# Nanobody design against a mycobacterial TrmB-domain protein

The target is the transcription regulator TrmB N-terminal domain-containing protein from an unclassified Mycobacterium.

Target sequence: MSVNGLSPQDIAMAVLCCADGPLSTRALTERINVNREPVLTHERVYDALLELHRRGLVERRKSGRQAYWHVDYWQADAYWESVDRDAQVEVGDSH

Starting nanobody, numbered sequentially rather than by an antibody scheme: DVQLQASGGGSVQAGGSLRLSCVASQNVNIFYLLGWYRQVPGSQRERVALIYRGNTRYAGSVEGRFTISRDNAKNSIYLQMNNLKPEDSAVYYCRATNNRFYWGQGTQVTVSS

Predicted complex (target, then binder):
Amino acid sequence: MSVNGLSPQDIAMAVLCCADGPLSTRALTERINVNREPVLTHERVYDALLELHRRGLVERRKSGRQAYWHVDYWQADAYWESVDRDAQVEVGDSH
Amino acid sequence: DVQLQASGGGSVQAGGSLRLSCVASQNVNIFYLLGWYRQVPGSQRERVALIYRGNTRYAGSVEGRFTISRDNAKNSIYLQMNNLKPEDSAVYYCRATNNRFYWGQGTQVTVSS
């Protein structure tokens, strides 16, 4: 994980959480790289997705020759709580 | 900023039903995850039900008895609670999530035997 920024895993999670449905690795990579420098390669995105899958945070579904990824939103809810997001966005959130 | 107002709590005998409502001050379609949580004094708040783009999931203890739904036209989410049990007694909270967490005020549900 980069000391100065979000990891490829965190970036992939953020994009997948906001998507309207499952995304192929290619579609996810394209969305991640909109207005991003340096770009993340397809290989780096795929490695991040495999790790997220190992952690149970995303599911993989094959459709034809493509793997499609979507968030396990039950697990993602717990993930974002553990990242202490409320402390970064709003000081003093009692809940 | 977003405000959430939860209502619909009350007292009911075991086997009864209640419907909780949560009205958002902004269009609920800006949130990717909406949910209901509950808390008994002295315990951690627990997830009860989540809805994500029309997909729903429930805590095992309430599955088959509770139904979460949303009405985008009314900027609301609901929790239909059927076949209530004394262990369902708690303060219930709604939550909406985008880049931040937004919590409603609690509404008390009390189920007596």
């Amino acid at each position: 994980m980069s000391v100065n920024g979000l990891s490829p895993q965190d970036i992939a999670m953020a994009v997948l959480c906001c998507a309207d449905g499952p995304l192929s690795t290619r579609a996810l990579t394209e969305r991640i790289n909109v207005n991003r420098e340096p770009v993340l390669t397809h290989e780096r995105v795929y490695d991040a997705l495999l790790e997220l899958h190992r952690r149970g945070l995303v599911e993989r579904r094959k459709s034809g020759r493509q793997a499609y990824w979507h968030v396990d939103y039950w697990q993602a809810d717990a993930y974002w709580e553990s990242v202490d997001r409320d402390a970064q966005v709003e000081v003093g959130d009692s809940h | 900023d977003v405000q959430l107002q939860a209502s619909g709590g009350g007292s009911v005998q075991a086997g009864g039903s209640l419907r909780l409502s949560c009205v958002a001050s902004q269009n609920v379609n800006i949130f990717y995850l909406l949910g209901w949580y509950r808390q008994v004094p002295g315990s951690q708040r627990e997830r009860v039900a989540l809805i994500y783009r029309g997909n729903t999931r429930y805590a095992g203890s309430v599955e088959g008895r509770f139904t979460i739904s949303r009405d985008n036209a009314k900027n609301s989410i609901y929790l239909q609670m059927n076949n209530l049990k004394p262990e369902d007694s708690a303060v219930y909270y709604c939550r909406a999530t985008n880049n931040r967490f937004y919590w409603g005020q609690g509404t008390q549900v009390t189920v007596s035997s």

Every structure described here, and every rise, fall or lack of change in affinity, is computed rather than measured.

## Trial 1

Q: What does N99L, in the binder's CDR3, do to the starting design?

A: Predicted affinity increases greatly. The starting design has no reliable binding pose, whereas the variant settles with Leu99 against the target's Ala14, Cys18 and Trp80. This largely nonpolar patch probably suits leucine better than the polar amide of asparagine. The variant becomes the parent, the best design so far, on which further replacements are made.

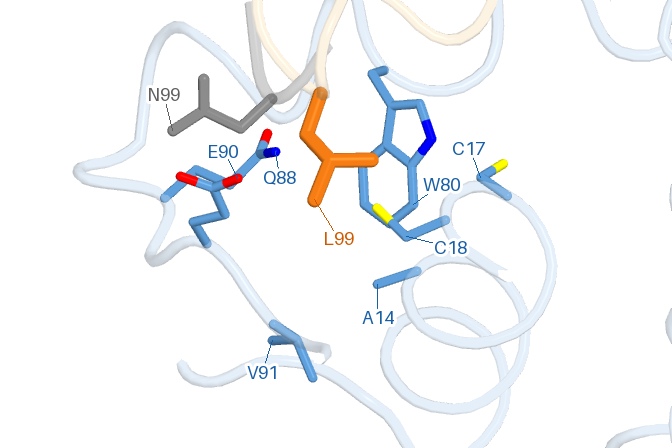
N99L near target Ala14, Cys18 and Trp80, with the old binder laid onto the new pose, the old side chain gray, the new one orange and target residues blue. Only one of the repeated predictions is pictured each time, with dashes for its possible hydrogen bonds; the text goes by what most predictions agree on, which may be fewer bonds.

## Trial 2

Q: How does the parent respond to Y32N+F101A, in CDR1 and CDR3?

A: Predicted affinity decreases sharply. In the parent, Tyr32 rests on target Cys17 and hydrogen-bonds to Trp80, while Phe101 lies against target Ala78, Trp80 and Glu81. With both rings gone, the binder cannot be placed with confidence. This trial cannot divide the blame between the replacements, and neither is kept.

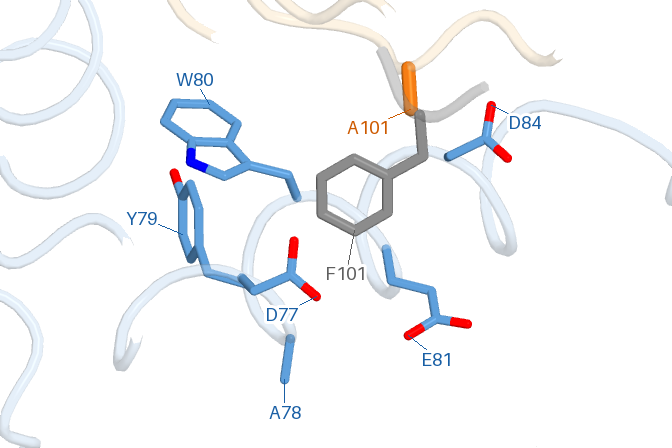
F101A beside target Ala78, Trp80 and Glu81.

## Trial 3

Q: What happens with Y32I alone?

A: There is a large decrease in predicted affinity, and no dependable pose remains. Isoleucine is hydrophobic, but it lacks the ring and hydroxyl available to Tyr32 for meeting target Cys17 and Trp80. Nonpolar character alone seems insufficient here, and the parent stands.

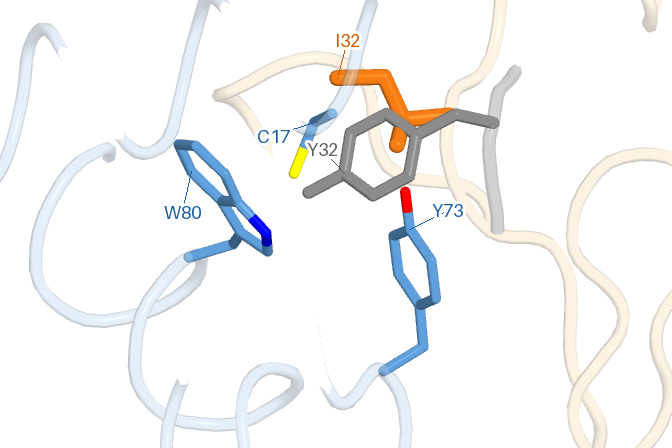
Y32I with target Cys17, Tyr73 and Trp80.

## Trial 4

Q: What is the effect of Y32F+L99I?

A: Predicted affinity decreases. Binder Phe32 lies against target Cys17 and Tyr73 without the hydrogen bond to Trp80. Ile99 only grazes target Trp80, giving up leucine's contacts with Ala14 and Cys18. As the pose shifts, binder Arg95 gains a salt bridge to target Glu81, and binder Arg53 loses its bond to the backbone of target Cys18. Either the missing hydroxyl or isoleucine's different branching could be responsible. The pair is dropped.

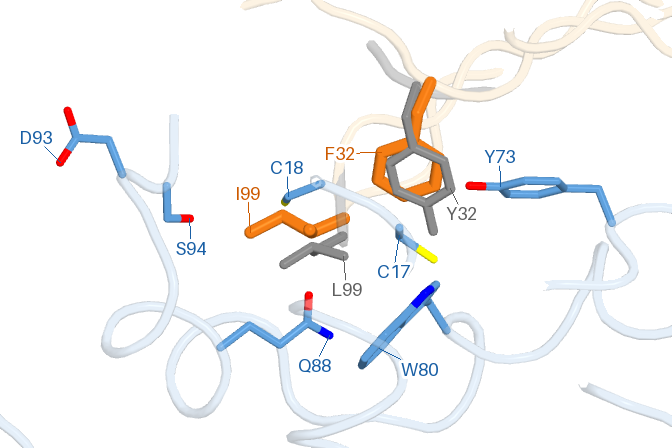
Y32F+L99I among target Cys17, Cys18, Tyr73 and Trp80.

## Trial 5

Q: How does Y52W, in CDR2, compare with the parent?

A: Predicted affinity is essentially unchanged. Tryptophan leans on target Tyr73 just as tyrosine does, suggesting that either aromatic ring can serve. Binder Arg53 loses its hydrogen bond to the backbone of target Cys18 at no evident net cost. The parent keeps Tyr52.

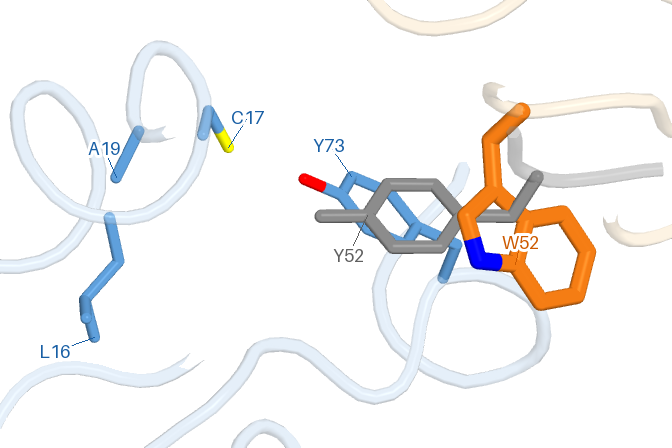
Y52W near target Leu16, Cys17, Ala19 and Tyr73.

## Trial 6

Q: What follows from R53N, also in CDR2?

A: Predicted affinity increases. Arg53 hydrogen-bonds to the backbone of target Cys17, Cys18 and Ala19, whereas Asn53 only brushes target Ala19 and Asp20. The binder shifts, and its Tyr32 gains contact with target Cys18.

Trading away hydrogen bonds does not obviously explain a gain. Perhaps immobilizing a long, charged side chain costs more than those bonds repay, or the shorter one lets the binder seat better. R53N joins N99L in the parent.

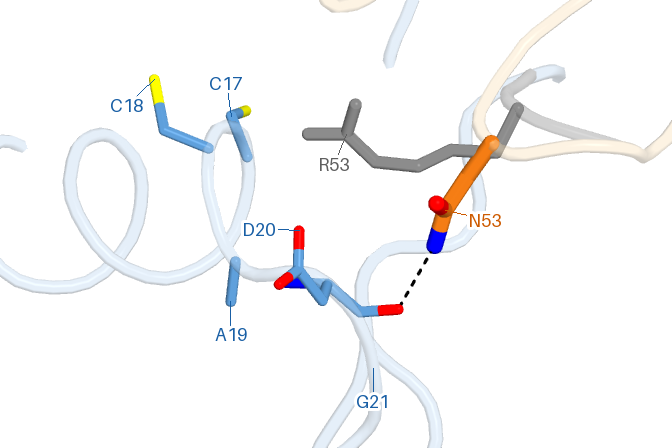
R53N alongside target Cys17, Cys18, Ala19 and Asp20.

## Trial 7

Q: What does T97R do in CDR3?

A: It brings a steep decrease in predicted affinity. Thr97 has no persistent target contact, while Arg97 reaches target Trp80 and forms a salt bridge with Asp84. Binder Arg95 also gains salt bridges to target Asp77 and Glu81.

However, the pose moves. Binder Tyr32 loses its hydrogen bond to target Trp80, Arg95 its bond to the target's Asp77 backbone, and Leu99 its contact with target Ala14. The new charge pairs apparently cannot make up for the disturbed fit, so Thr97 stays.

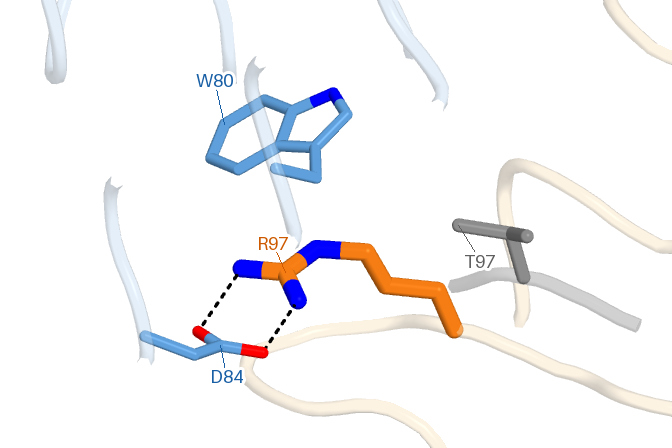
T97R with target Trp80 and Asp84.

## Trial 8

Q: How does Y32F+R57D, spanning CDR1 and CDR2, fare?

A: Predicted affinity decreases greatly, leaving no convincing pose. The parent's Tyr32 hydrogen-bonds to target Trp80, and its Arg57 pairs with target Asp72 while lying against Trp74. One replacement removes a hydroxyl and the other reverses a charge, so either could account for the loss. Neither is carried forward.

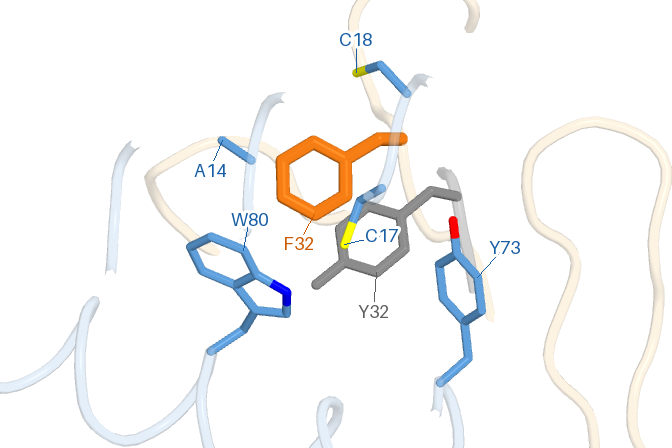
Y32F amid target Cys17, Cys18, Tyr73 and Trp80.

## Trial 9

Q: What is the result of L33Y in CDR1?

A: A large decrease in predicted affinity follows. Leu33 fits against target Tyr73 and Asp77. Tyrosine keeps both contacts, reaches target Trp80 and hydrogen-bonds to Asp77, but the binder shifts. Its Tyr32 gains target Ala14 while losing Tyr73 and the bond to Trp80, and its Arg95 exchanges a backbone bond at target Asp77 for salt bridges with Asp77 and Glu81. The larger ring probably displaces its neighbor. Leu33 is retained.

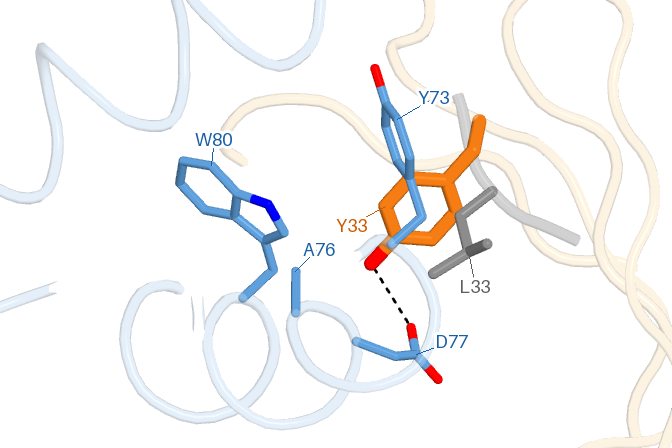
L33Y beside target Tyr73, Asp77 and Trp80.

## Trial 10

Q: What does Y32F do by itself?

A: Predicted affinity decreases sharply. Phe32 touches target Cys17 and Trp80, but lacks tyrosine's hydrogen bond to Trp80 and its contacts with Cys18 and Tyr73. Binder Thr97 newly meets target Trp80. Since only a hydroxyl is removed, that group appears important, perhaps both for bonding and for orienting the ring. The parent keeps Tyr32.

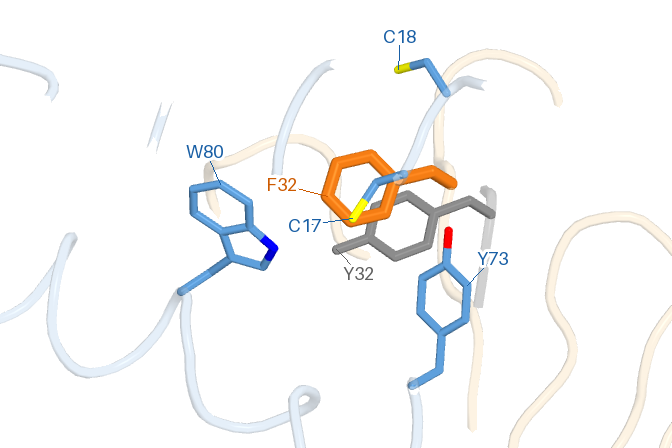
Y32F with target Cys17, Cys18, Tyr73 and Trp80.

## Trial 11

Q: And what does R57D do by itself?

A: The decrease in predicted affinity is large, and the binder has no trustworthy placement. Aspartate would put a negative charge near target Asp72, arginine's salt-bridge partner, and offers much less surface to lay against target Trp74. Both effects plausibly contribute. Each replacement from trial 8 is thus damaging alone, and Arg57 stays.

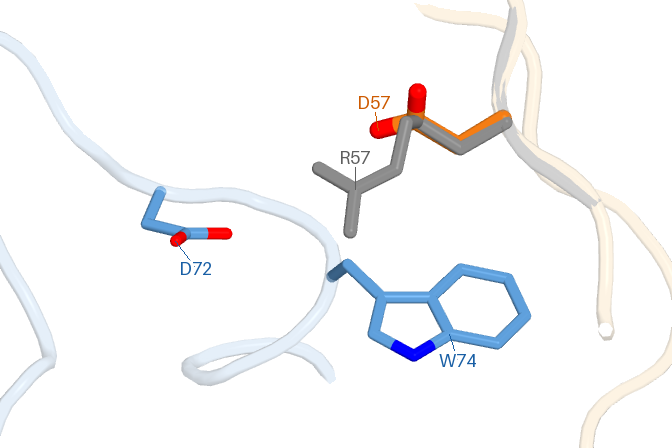
R57D near target Asp72 and Trp74, with the variant laid onto the parent's pose.

## Trial 12

Q: How does R100Y, in CDR3, affect the design?

A: Predicted affinity decreases strongly, and no reliable pose emerges. Arg100 has mixed surroundings, lying close to the like charge of target Arg85 while forming a salt bridge with target Asp86. Tyrosine removes the repulsion and the attraction together, and the result suggests that arginine is helpful on balance. It remains in the parent.

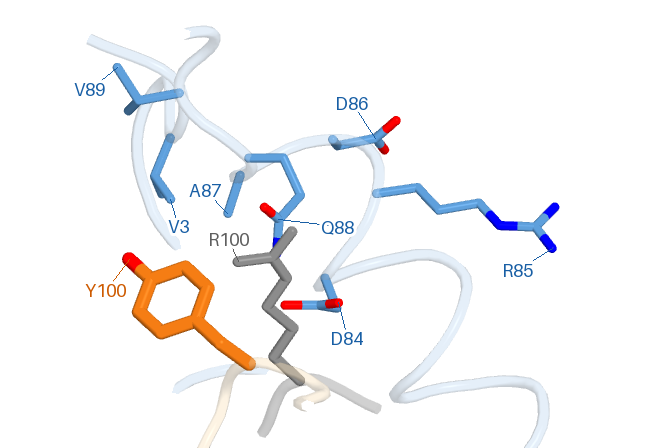
R100Y next to target Asp84, Arg85 and Asp86.

## Trial 13

Q: What comes of I30S+F101A, in CDR1 and CDR3?

A: Predicted affinity increases. Binder position 30 makes no lasting target contact as either residue. Ala101 keeps phenylalanine's contact with target Glu81 but gives up Ala78 and Trp80. Meanwhile, binder Arg95 gains salt bridges to target Asp77 and Glu81, and the backbone of binder Leu99 hydrogen-bonds to target Arg85.

Alanine may let CDR3 settle closer, or serine may favor a useful CDR1 shape, but neither replacement is tested alone. Both enter the parent. Together with trials 3 and 10, this makes Y32N the likelier cause of the loss in trial 2.

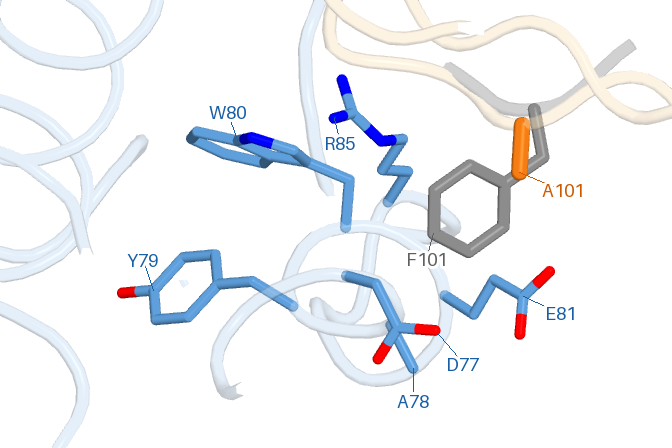
F101A among target Asp77, Ala78, Trp80, Glu81 and Arg85.

## Trial 14

Q: How does this parent respond to L33I?

A: Its predicted affinity decreases greatly. Ile33 keeps contact with target Tyr73 but loses Asp77. Binder Tyr32 leaves target Tyr73 and touches Trp80 without a hydrogen bond. Binder Asn53, which in this parent hydrogen-bonds to target Tyr73, bonds to the Ala19 backbone instead, and binder Thr97 meets target Trp80. Leucine and isoleucine are isomers, so shape seems to matter even at equal size. The replacement is discarded.

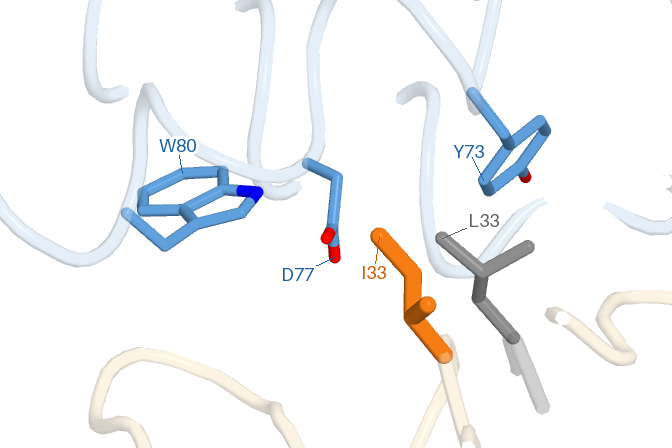
L33I with target Tyr73, Asp77 and Trp80.

## Trial 15

Q: What about L33W at the same position?

A: Predicted affinity shows a steep decrease. Tryptophan spreads across target Cys17, Tyr73, Ala76, Asp77 and Trp80, and the pose shifts. Binder Tyr32 and Thr97 come to rest on target Trp80, but Tyr32 loses its hydrogen bond there and its contact with target Tyr73. Binder Asn53 also loses its bond to Tyr73.

Tyrosine, isoleucine and tryptophan at position 33 all cost Tyr32 the same interactions, suggesting that leucine helps position its neighbor. Leu33 stays.

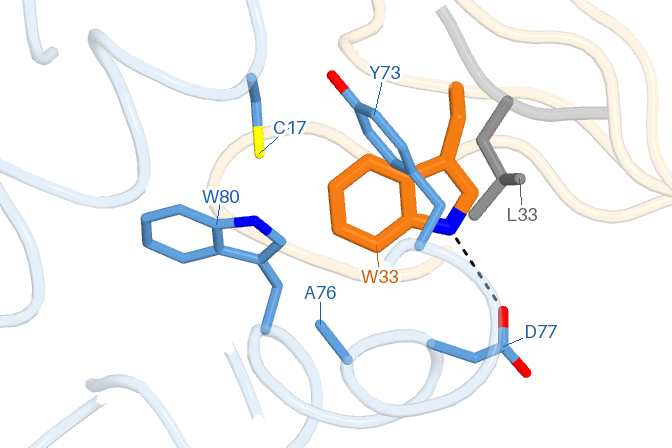
L33W amid target Cys17, Tyr73, Ala76, Asp77 and Trp80.

## Trial 16

Q: What is the effect of L99R in CDR3?

A: Predicted affinity decreases sharply, and the pose becomes uncertain. The parent's Leu99 nestles against target Ala14 and Trp80, with its backbone bonded to target Arg85. Arginine has the same backbone groups, but its charged tip is probably a poor match for that nonpolar patch. The parent is unchanged.

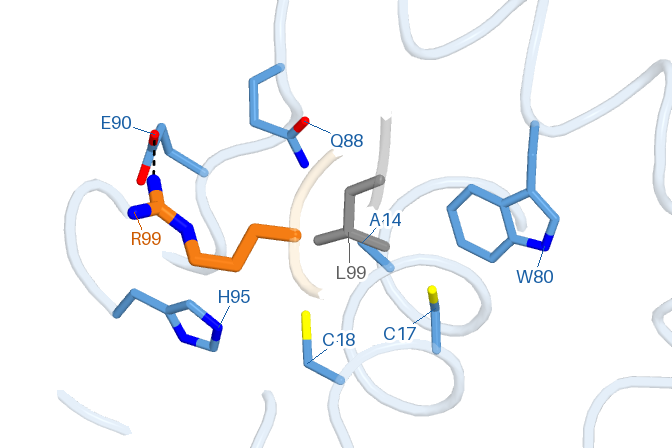
L99R near target Ala14, Cys18 and Trp80.

## Trial 17

Q: How does Q26S+Y52L, in CDR1 and CDR2, turn out?

A: The pair causes a large decrease in predicted affinity, with no well-defined pose. In the parent, Gln26 has no consistent target contact, while Tyr52 rests on target Tyr73. Loss of the ring is the more plausible cause, especially as tryptophan is tolerated there, but an effect of Q26S on loop shape cannot be excluded. Neither is kept.

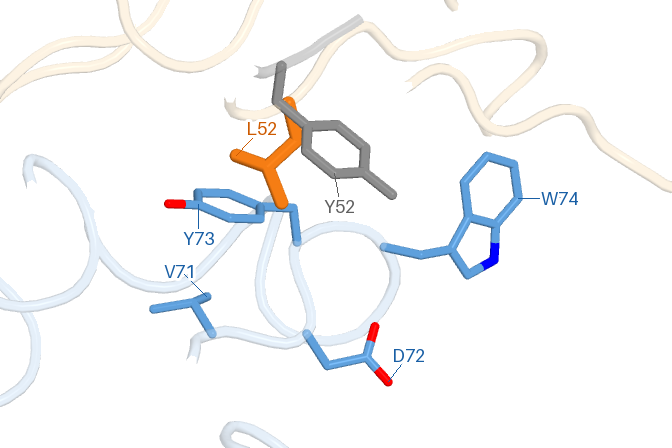
Y52L beside target Asp72, Tyr73 and Trp74, with the variant superimposed on the parent's pose.

## Trial 18

Q: What happens when adjacent CDR1 residues change in Y32D+L33F?

A: Predicted affinity decreases greatly, and the binder finds no clear placement. The parent's Tyr32 and Leu33 together engage target Cys17, Tyr73, Asp77 and Trp80. Aspartate substitutes a short, charged group for a ring, while phenylalanine adds bulk where other aromatics have fared poorly. Either could be enough to explain the loss, and both are dropped.

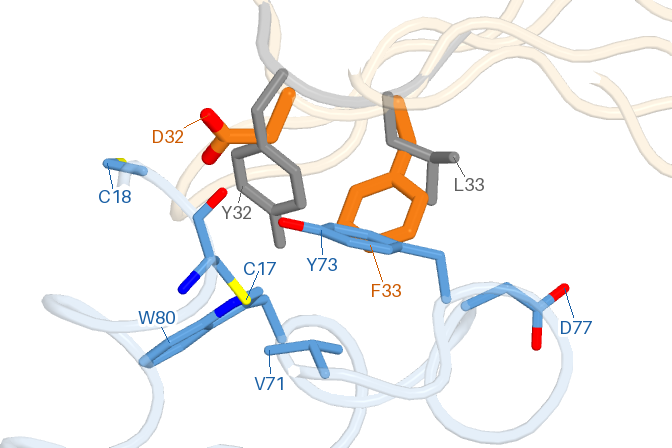
Y32D+L33F near target Cys17, Tyr73, Asp77 and Trp80, with the variant laid onto the parent's pose.

## Trial 19

Q: What does L99G do?

A: It strongly decreases predicted affinity and leaves no dependable pose. Glycine could in principle keep the backbone bond to target Arg85, but it has no side chain to cover target Ala14 and Trp80, and it may loosen CDR3. Alongside the results for asparagine and arginine, this points to a need for nonpolar bulk. Leu99 is retained.

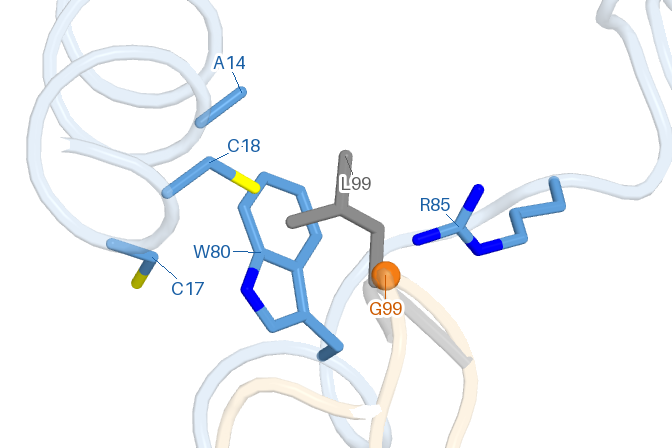
L99G with target Ala14, Trp80 and Arg85, the variant overlaid on the parent's pose.

## The resulting design

The best design is the parent established in trial 13, carrying I30S+R53N+N99L+F101A. Its predicted affinity is far higher than that of the starting design, and its interface is modelled with confidence.

Final sequence: DVQLQASGGGSVQAGGSLRLSCVASQNVNSFYLLGWYRQVPGSQRERVALIYNGNTRYAGSVEGRFTISRDNAKNSIYLQMNNLKPEDSAVYYCRATNLRAYWGQGTQVTVSS

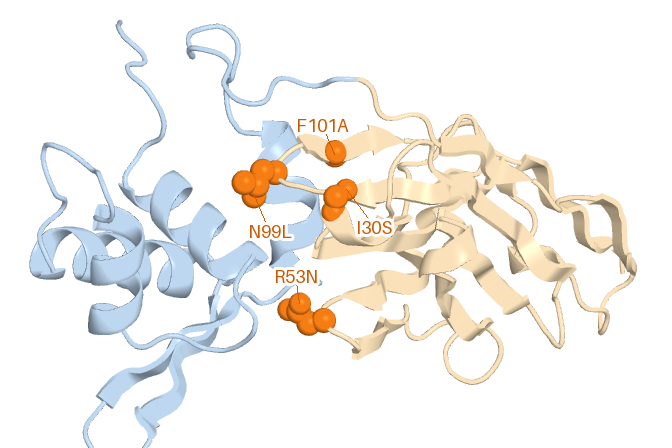
The whole final complex, with the target pale blue, the binder pale orange and the side chains that differ from the start as orange spheres.

## What this target wants from a binder

The predictions favor a close fit around the target's Tyr73, Trp74 and Trp80. At binder position 99 they favor leucine, covering target Ala14 and Trp80. At 32 they favor tyrosine, which lies against target Cys17 and Tyr73 and hydrogen-bonds to Trp80, and at 33 leucine, which seems to preserve that arrangement. Binder position 52 accepts tyrosine or tryptophan against target Tyr73, while 53 does better with asparagine than arginine. Ser30 and Ala101 are favored as a pair.

Arginine is preferred at binder position 57, opposite target Asp72 and Trp74. It is also preferred to tyrosine at 100, though the reason is less clear, since in the final model it touches target Ser94 and no longer pairs with Asp86. Other modelled contacts remain untested by replacement: binder Tyr37, Arg47 and Arg95 engage target Asp77, binder Arg95 and Trp103 engage target Glu81, and binder Arg47, Leu50 and Ala59 lie against target Trp74.

The predictions argue against removing the binder's Tyr32 hydroxyl, enlarging or rebranching Leu33, reversing the charge at 57, placing arginine at 97, or giving position 99 a polar side chain or none at all. Added contacts and salt bridges do not raise predicted affinity in any trial where they come at the expense of the hydrogen bond between binder Tyr32 and target Trp80.